Designing a minibinder against a DUF4440 domain-containing protein

How can a small protein grip a surface on which acidic, basic and nonpolar side chains lie side by side? That is the problem posed by this mostly helical site on a DUF4440 domain-containing protein from Micromonosporaceae. Covering nonpolar groups releases water, but covering a charge is costly unless it finds a partner. All structures and binding outcomes here come from calculation, and none is measured.

Target sequence: MPSSAPAAPATSSAPTPPTPSSGAQAATALDAYRGMWRAYVGASRIPDPQHADLARYTQGDALKVFVDGLTSMQRDGLVGQGDVTLHPKVTTVRPNASPPTVDIKDCVDTSKTRLVKKDGSPYKDTPGGRQSAKASVSRLDDGTWKVTSFALQSAGTC

Starting binder sequence: VEVLKKSKYEGIEILEIKVKGKEGLISYDPDSILFRLLNSDEKKSIMLDLKGRKFIYMDKKNSKEFIELAEEAKKFIIEYRKQ

The two are predicted to dock like this:
Amino acid sequence: MPSSAPAAPATSSAPTPPTPSSGAQAATALDAYRGMWRAYVGASRIPDPQHADLARYTQGDALKVFVDGLTSMQRDGLVGQGDVTLHPKVTTVRPNASPPTVDIKDCVDTSKTRLVKKDGSPYKDTPGGRQSAKASVSRLDDGTWKVTSFALQSAGTC
Amino acid sequence: VEVLKKSKYEGIEILEIKVKGKEGLISYDPDSILFRLLNSDEKKSIMLDLKGRKFIYMDKKNSKEFIELAEEAKKFIIEYRKQ
Repeated sequence: MPSSAPAAPATSSAPTPPTPSSGAQAATALDAYRGMWRAYVGASRIPDPQHADLARYTQGDALKVFVDGLTSMQRDGLVGQGDVTLHPKVTTVRPNASPPTVDIKDCVDTSKTRLVKKDGSPYKDTPGGRQSAKASVSRLDDGTWKVTSFALQSAGTC
Repeated sequence: VEVLKKSKYEGIEILEIKVKGKEGLISYDPDSILFRLLNSDEKKSIMLDLKGRKFIYMDKKNSKEFIELAEEAKKFIIEYRKQ
């Protein structure tokens, strides 16, 4: 019996309910979340509160948080040095929410980062460490996924 | 409240202000304001809901003075954006 005829390798046709996209949504959300951190770390070195990649990966309240922080650094004559290490976990995938949303929890290690004065004068920075973070990543009307909310807690919270 | 500087980025209005003699930073859009003081021991921001009129605090250990200045900034933005 040729398996090709009855199984009609019509490939595909039926197995596409929207539900199987939960793994893809989780992966896409993690990419946006990691992109957000790359954008922030890169912007902090100048600092550039209008860095184009900020709005590529964030919107709404999350974008305001990062713009606010970078603008404050710029006003205070500070730049960022070092890199973060991320440990994100998807905690919830809500494909039927309006908009579709993925929630992320992270323990961000900032112990190898610091703020310094751009002019080289002394600055007493608060030490970094392991910081609990929460984010929500939503699909926007144009189909792109961006971090829409973000909160970071003090060092020692994870 | 006095506006010292103004800029925009991606639909976010950014104001450097003076409020009761202190310099502050407001970042706002139609939904919320994010407020912080500059040159202050309060090295944090507070988010205030403009649409639902609820406050969204980033940190629960805010001084009374910081909260009062944030309320003044919110009142200012409500009127300022009507222009």

The target presents acidic Asp61 and Asp68, basic Lys64 and Arg75, and uncharged Leu63, Val67, Thr71 and Ser72. The 83-residue binder faces them mainly with its beta strands. Every edit is in the binder, and each variant is made from and compared with the best design so far, initially the starting design.

1. How does Glu16Gln, in the second strand, affect the design? Result: Predicted binding is greatly reduced, and the edit is dropped. Glu16 lies against the target's Arg75 and forms a salt bridge with it, whereas glutamine, similar in size but neutral, only grazes it. The binder also shifts, losing the contacts of its Ile14, Asp29 and Ser45 with the target's Val67, Lys64 and Asp68, respectively. The charge pair probably helps hold the whole binder in position.

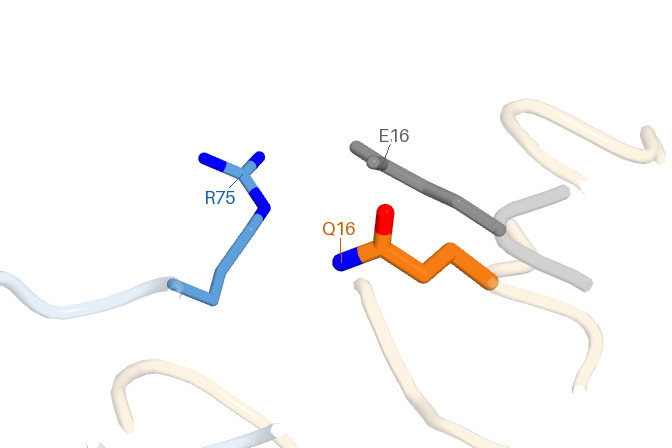
Glu16Gln beside the target's Arg75, with the old side chain in gray, the new one in orange and the target in blue. Only one of the repeated predictions is pictured each time, with dashes for its possible hydrogen bonds; the text counts only contacts that most of the models share.

2. What follows from Leu25Lys and Asp29Phe, both in the third strand? Result: The calculation strongly disfavors the pair, and neither is kept. Leu25 rests on the target's Thr71, and Asp29 makes a salt bridge with the target's Lys64. The variant cannot be placed reliably, so its contacts are unknown. One edit puts a charge into a nonpolar contact and the other removes a charge partner, so either could be responsible.

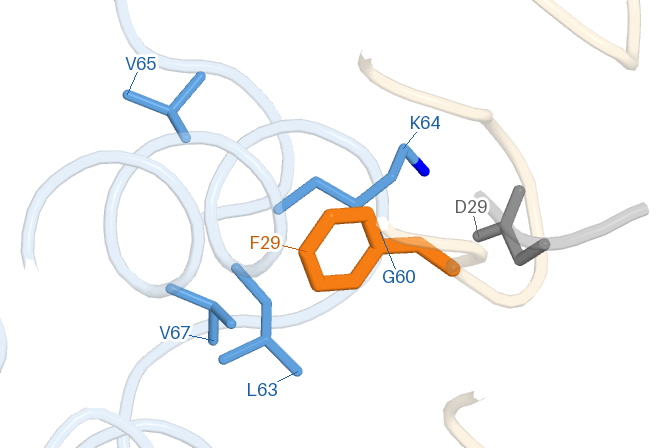
Asp29Phe, overlaid on the earlier design's pose, with the target's Gly60, Leu63, Lys64, Val65 and Val67.

3. What about Leu25Met in the third strand with Leu38Val in a loop? Result: Computed binding goes down sharply, leaving the starting design in place. Before the edits, Leu25 meets the target's Thr71 and Leu38 just brushes its Ser72; afterward, no dependable binding position emerges. Methionine is more flexible than leucine and valine is shorter, so both may fit less snugly, but their effects cannot be separated.

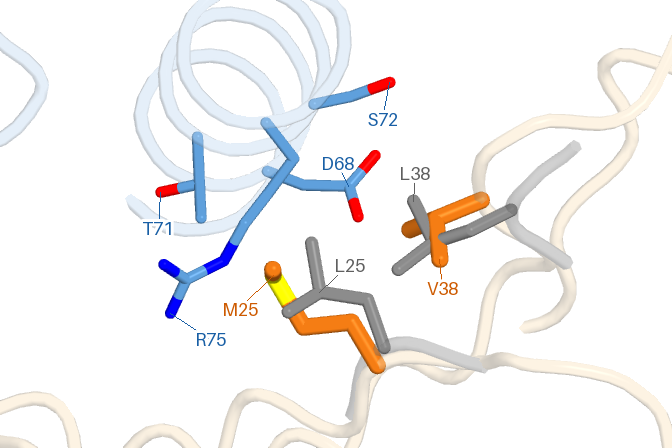
Leu25Met and Leu38Val, superimposed on the earlier pose, near the target's Asp68, Thr71, Ser72 and Arg75.

4. How does the design respond to Leu38Phe in that loop? Result: Predicted binding is improved, and this variant becomes the best design so far. Where leucine hardly reaches the target's Ser72, phenylalanine settles against both Ser72 and Arg75. An aromatic ring offers a broad face to arginine's long chain and flat, charged tip, and this added contact probably accounts for the gain.

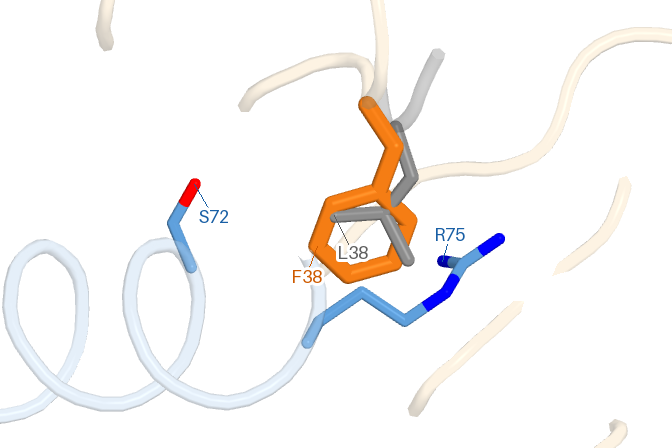
Leu38Phe next to the target's Ser72 and Arg75.

5. What do Ser27Asp and Tyr28Lys do in the third strand? Result: The modelled interaction gets much weaker, and both edits are discarded. Ser27 sits against the target's Lys64, which Tyr28 touches only lightly. With the two new charges, the complex has no well-defined arrangement. Aspartate could in principle pair with Lys64, but might be repelled by the target's Asp68, while lysine replaces a large ring. Neither edit can be singled out.

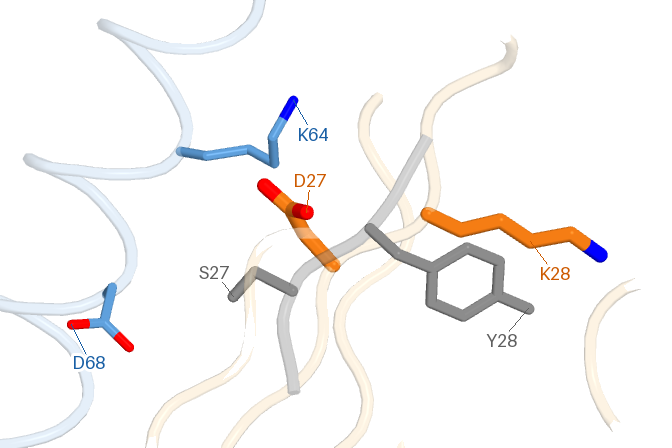
Ser27Asp and Tyr28Lys, laid over the earlier pose, with the target's Lys64 and Asp68.

6. What is the effect of Ile12Val in the second strand? Result: This variant is expected to be a much weaker binder and is set aside. Valine, one carbon smaller, still contacts the target's Leu63 and Lys64, as isoleucine does. Elsewhere, the binder's Arg53 loses a salt bridge with the target's Asp61. A shorter side chain may fill the space less well, though the local contacts do not explain so large a drop.

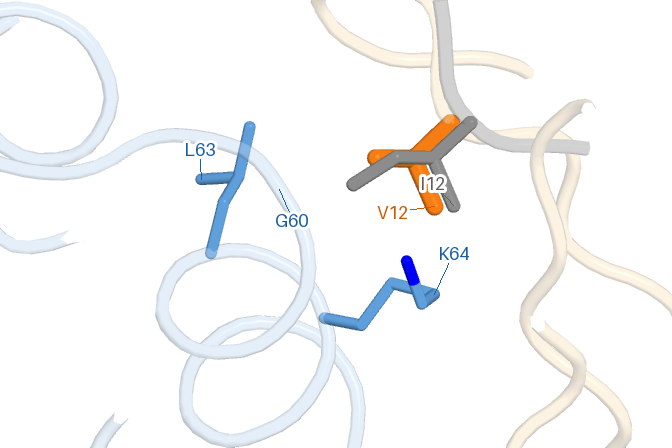
Ile12Val with the target's Gly60, Leu63 and Lys64.

7. How does Met47Arg, in the fifth strand, fare? Result: Computed binding falls steeply, so methionine stays. Met47 lies against the target's Asp61; arginine keeps that contact and adds a salt bridge, and the binder's Asn39 gains a backbone hydrogen bond to the target's Asp76. However, the binder's Arg53 loses its own bridge to Asp61. The new arginine may simply displace an existing partner while bringing positive charge near the target's Lys64.

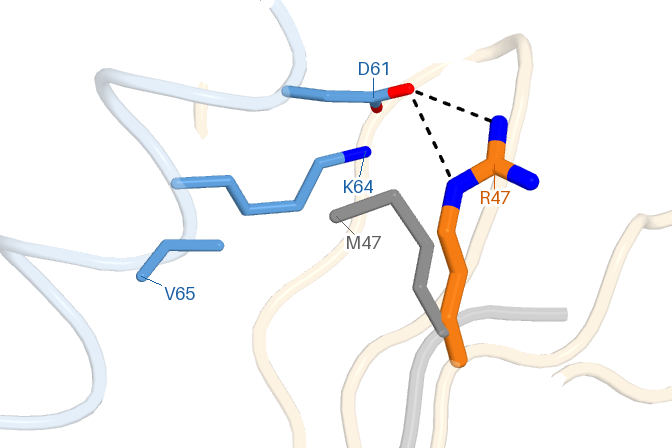
Met47Arg among the target's Asp61, Lys64 and Val65.

8. What happens with two loop edits, Phe38Leu and Asp59Glu? Result: Predicted binding is reduced by a wide margin, and neither edit is carried forward. Leucine keeps contact with the target's Ser72 but gives up Arg75. The longer Glu59 rests on the target's Ser154, which aspartate only skims. The binder's Glu10 also gains contact with the target's Leu63, while the binder's Arg53 loses its bridge to the target's Asp61. Removing the ring is a likely contributor, given variant 4, although Asp59Glu may share the blame.

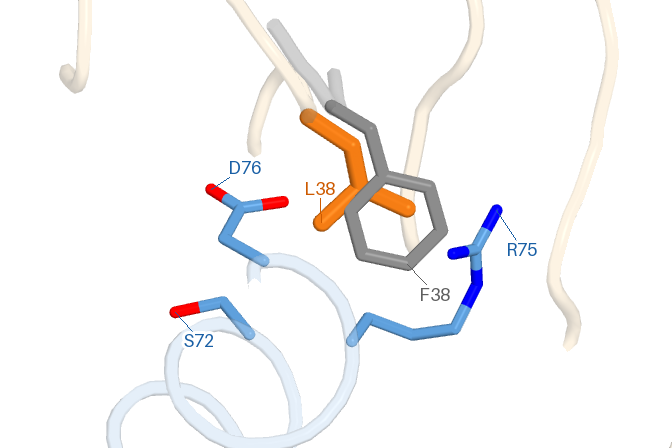
Phe38Leu alongside the target's Ser72, Arg75 and Asp76.

9. What comes of Tyr28Phe in the third strand and Asp49Asn in the fifth? Result: The pair is heavily disfavored by the calculation and is not retained. Tyr28 makes only glancing contact with the target's Lys64, and Asp49 has no consistent contact with the target. Yet removing a hydroxyl from one and a charge from the other leaves the binder's placement uncertain. The contacts offer no explanation.

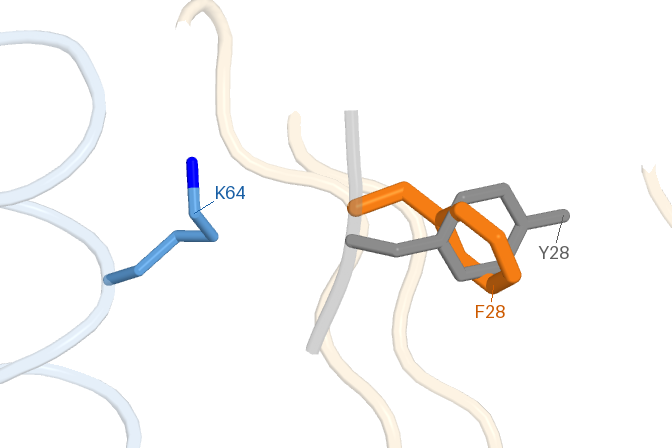
Tyr28Phe, mapped onto the earlier pose, beside the target's Lys64.

10. What does Asp29Glu do in the third strand? Result: The modelled interaction becomes far weaker, and aspartate is kept. Both acids form a salt bridge with the target's Lys64, and both lie close to the like charge of the target's Asp61. Glutamate additionally reaches the target's Gly60. Its extra methylene may crowd this spot or position the charge less well, which suggests that length matters here even when the bridge survives.

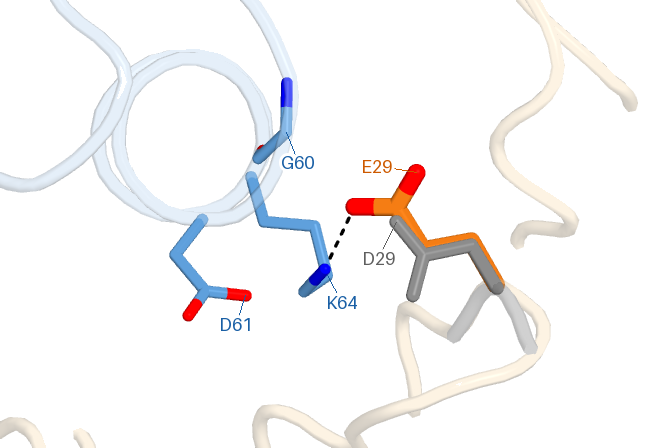
Asp29Glu with the target's Gly60, Asp61 and Lys64.

11. How do Ile12Leu in the second strand and Ser27Ile in the third perform together? Result: Computed binding goes up, and this variant, which retains Phe38, is now the best design so far. Leu12 meets the target's Leu63 and Lys64, just as isoleucine does. Ser27 contacts only Lys64, but Ile27 extends across the target's Lys64, Val67 and Asp68. The binder's Tyr9 gains contact with the target's Leu63, while Phe38 loses the target's Ser72. Wider nonpolar coverage at position 27 is a plausible cause, but neither edit is tested alone, so the credit belongs to the pair.

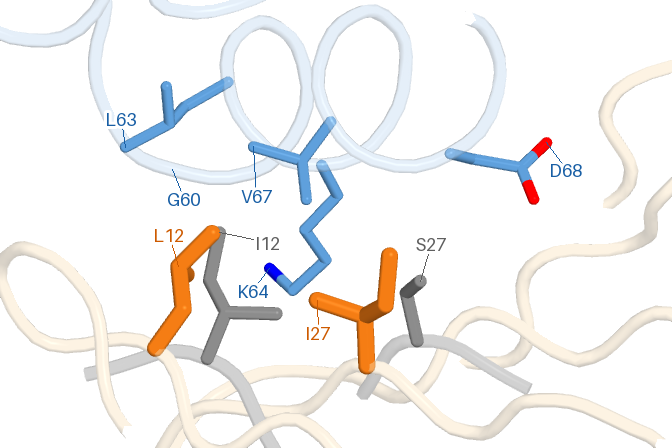
Ile12Leu and Ser27Ile with the target's Gly60, Leu63, Lys64, Val67 and Asp68.

12. What is the effect of Tyr28Phe by itself? Result: Predicted binding is much reduced, and tyrosine remains. This third-strand residue scarcely meets the target's Lys64, yet without its hydroxyl the binder has no trustworthy position on the target. The edit is therefore enough to do harm without Asp49Asn, at least in this design. Interface contacts do not show why; the hydroxyl may support the binder's own structure.

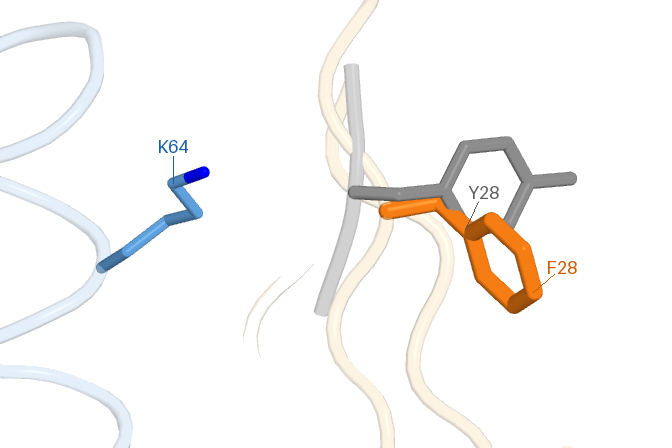
Tyr28Phe near the target's Lys64.

13. What follows when Leu12Val in the second strand joins Asp29Glu in the third? Result: The variant is expected to bind far more weakly, and the best design so far is unchanged. Leu12 covers the target's Leu63 and Lys64, and Asp29 pairs with that same lysine. After the edits, the calculation cannot settle on a complex. Valine at 12 and glutamate at 29 are each disfavored alone in variants 6 and 10, so both may contribute.

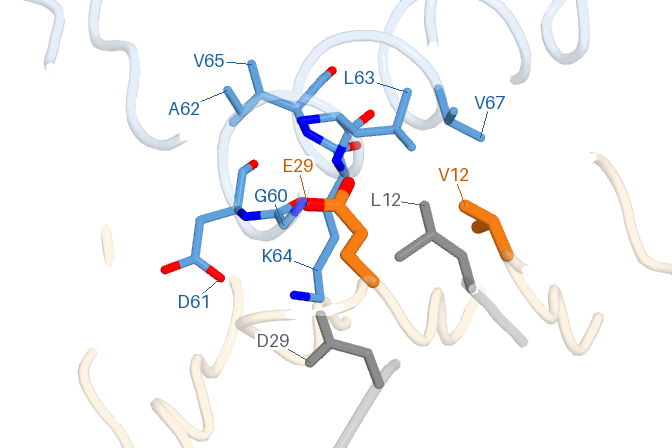
Asp29Glu and Leu12Val, overlaid on the earlier pose, with the target's Gly60 through Val65 and Val67.

14. How does Met47Tyr affect the fifth strand's contacts and the design as a whole? Result: Computed binding drops substantially, and the edit is rejected. Met47 now lies against both Asp61 and Lys64 of the target. Tyrosine contacts Asp61 and hydrogen-bonds to it, but loses Lys64, and the binder moves on the target. As with arginine, a new polar bond brings no net benefit, perhaps because the slimmer, nonpolar methionine fits this space better.

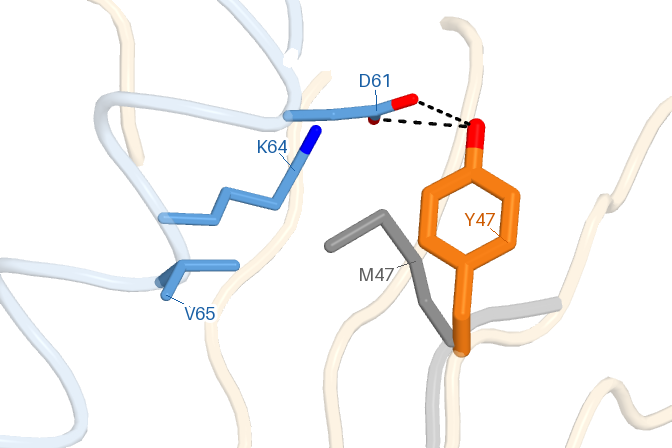
Met47Tyr with the target's Asp61, Lys64 and Val65.

15. What does Leu34Glu do in the fourth strand? Result: The modelled interaction is greatly weakened, so leucine stays. Leu34 rests against the target's Lys64 and Asp68, whereas the glutamate variant yields no reliable binding arrangement. Although an acid might pair with Lys64, it would probably sacrifice nonpolar contact and place a partly buried negative charge beside Asp68.

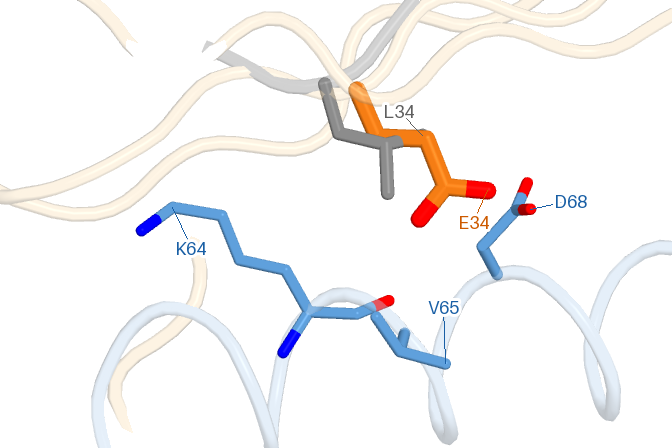
Leu34Glu, superimposed on the earlier pose, near the target's Lys64, Val65 and Asp68.

The best design overall is variant 11, which carries Ile12Leu, Ser27Ile and Leu38Phe. It is predicted to bind much more strongly than the starting design, and its interface is modelled with confidence.

Final binder sequence: VEVLKKSKYEGLEILEIKVKGKEGLIIYDPDSILFRLFNSDEKKSIMLDLKGRKFIYMDKKNSKEFIELAEEAKKFIIEYRKQ

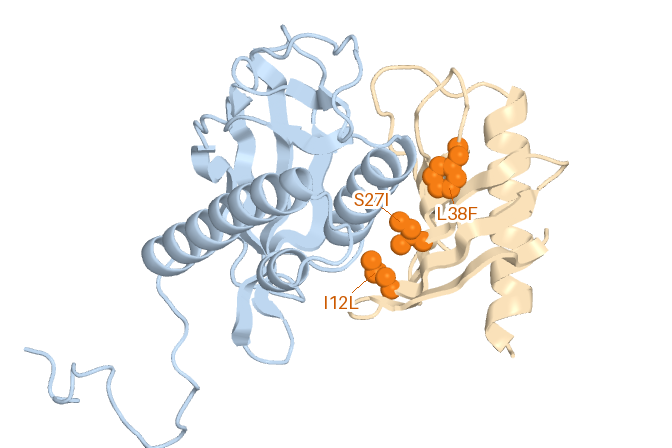
The whole final complex, with the target in pale blue, the binder in pale orange and the side chains that differ from the start as orange spheres.

What does this target want from a binder? The predictions favor nonpolar coverage of its helical face, with charged partners placed precisely around it. The binder's Leu12, Ile27, Leu34 and Met47 surround the target's Lys64 and between them reach Asp61, Leu63, Val67 and Asp68, while the binder's Leu25 covers the target's Thr71. At the target's Arg75, the calculations prefer an aromatic ring at binder position 38 and an acid at 16, joined in the final model by the binder's Glu23. Position 29 is best served by the short aspartate paired with Lys64, and position 28 by tyrosine, despite its slight contact.

Other binder residues contribute contacts but are never edited. Tyr9 lies against the target's Gln50, Leu63 and Val67 and hydrogen-bonds to the backbone of His51 and Ala55. Ser32 hydrogen-bonds to the target's Asp61 and Lys64, while Arg36 and Ser45 engage its Asp68 through a salt bridge and a hydrogen bond.

The predictions argue against neutralizing Glu16, lengthening Asp29, shrinking position 12 to valine, removing the hydroxyl of Tyr28, putting an acid at 34, or trading Met47 for arginine or tyrosine. Changes at 25 and an acid at 27 also call for caution, though they are disfavored only in combination with other edits.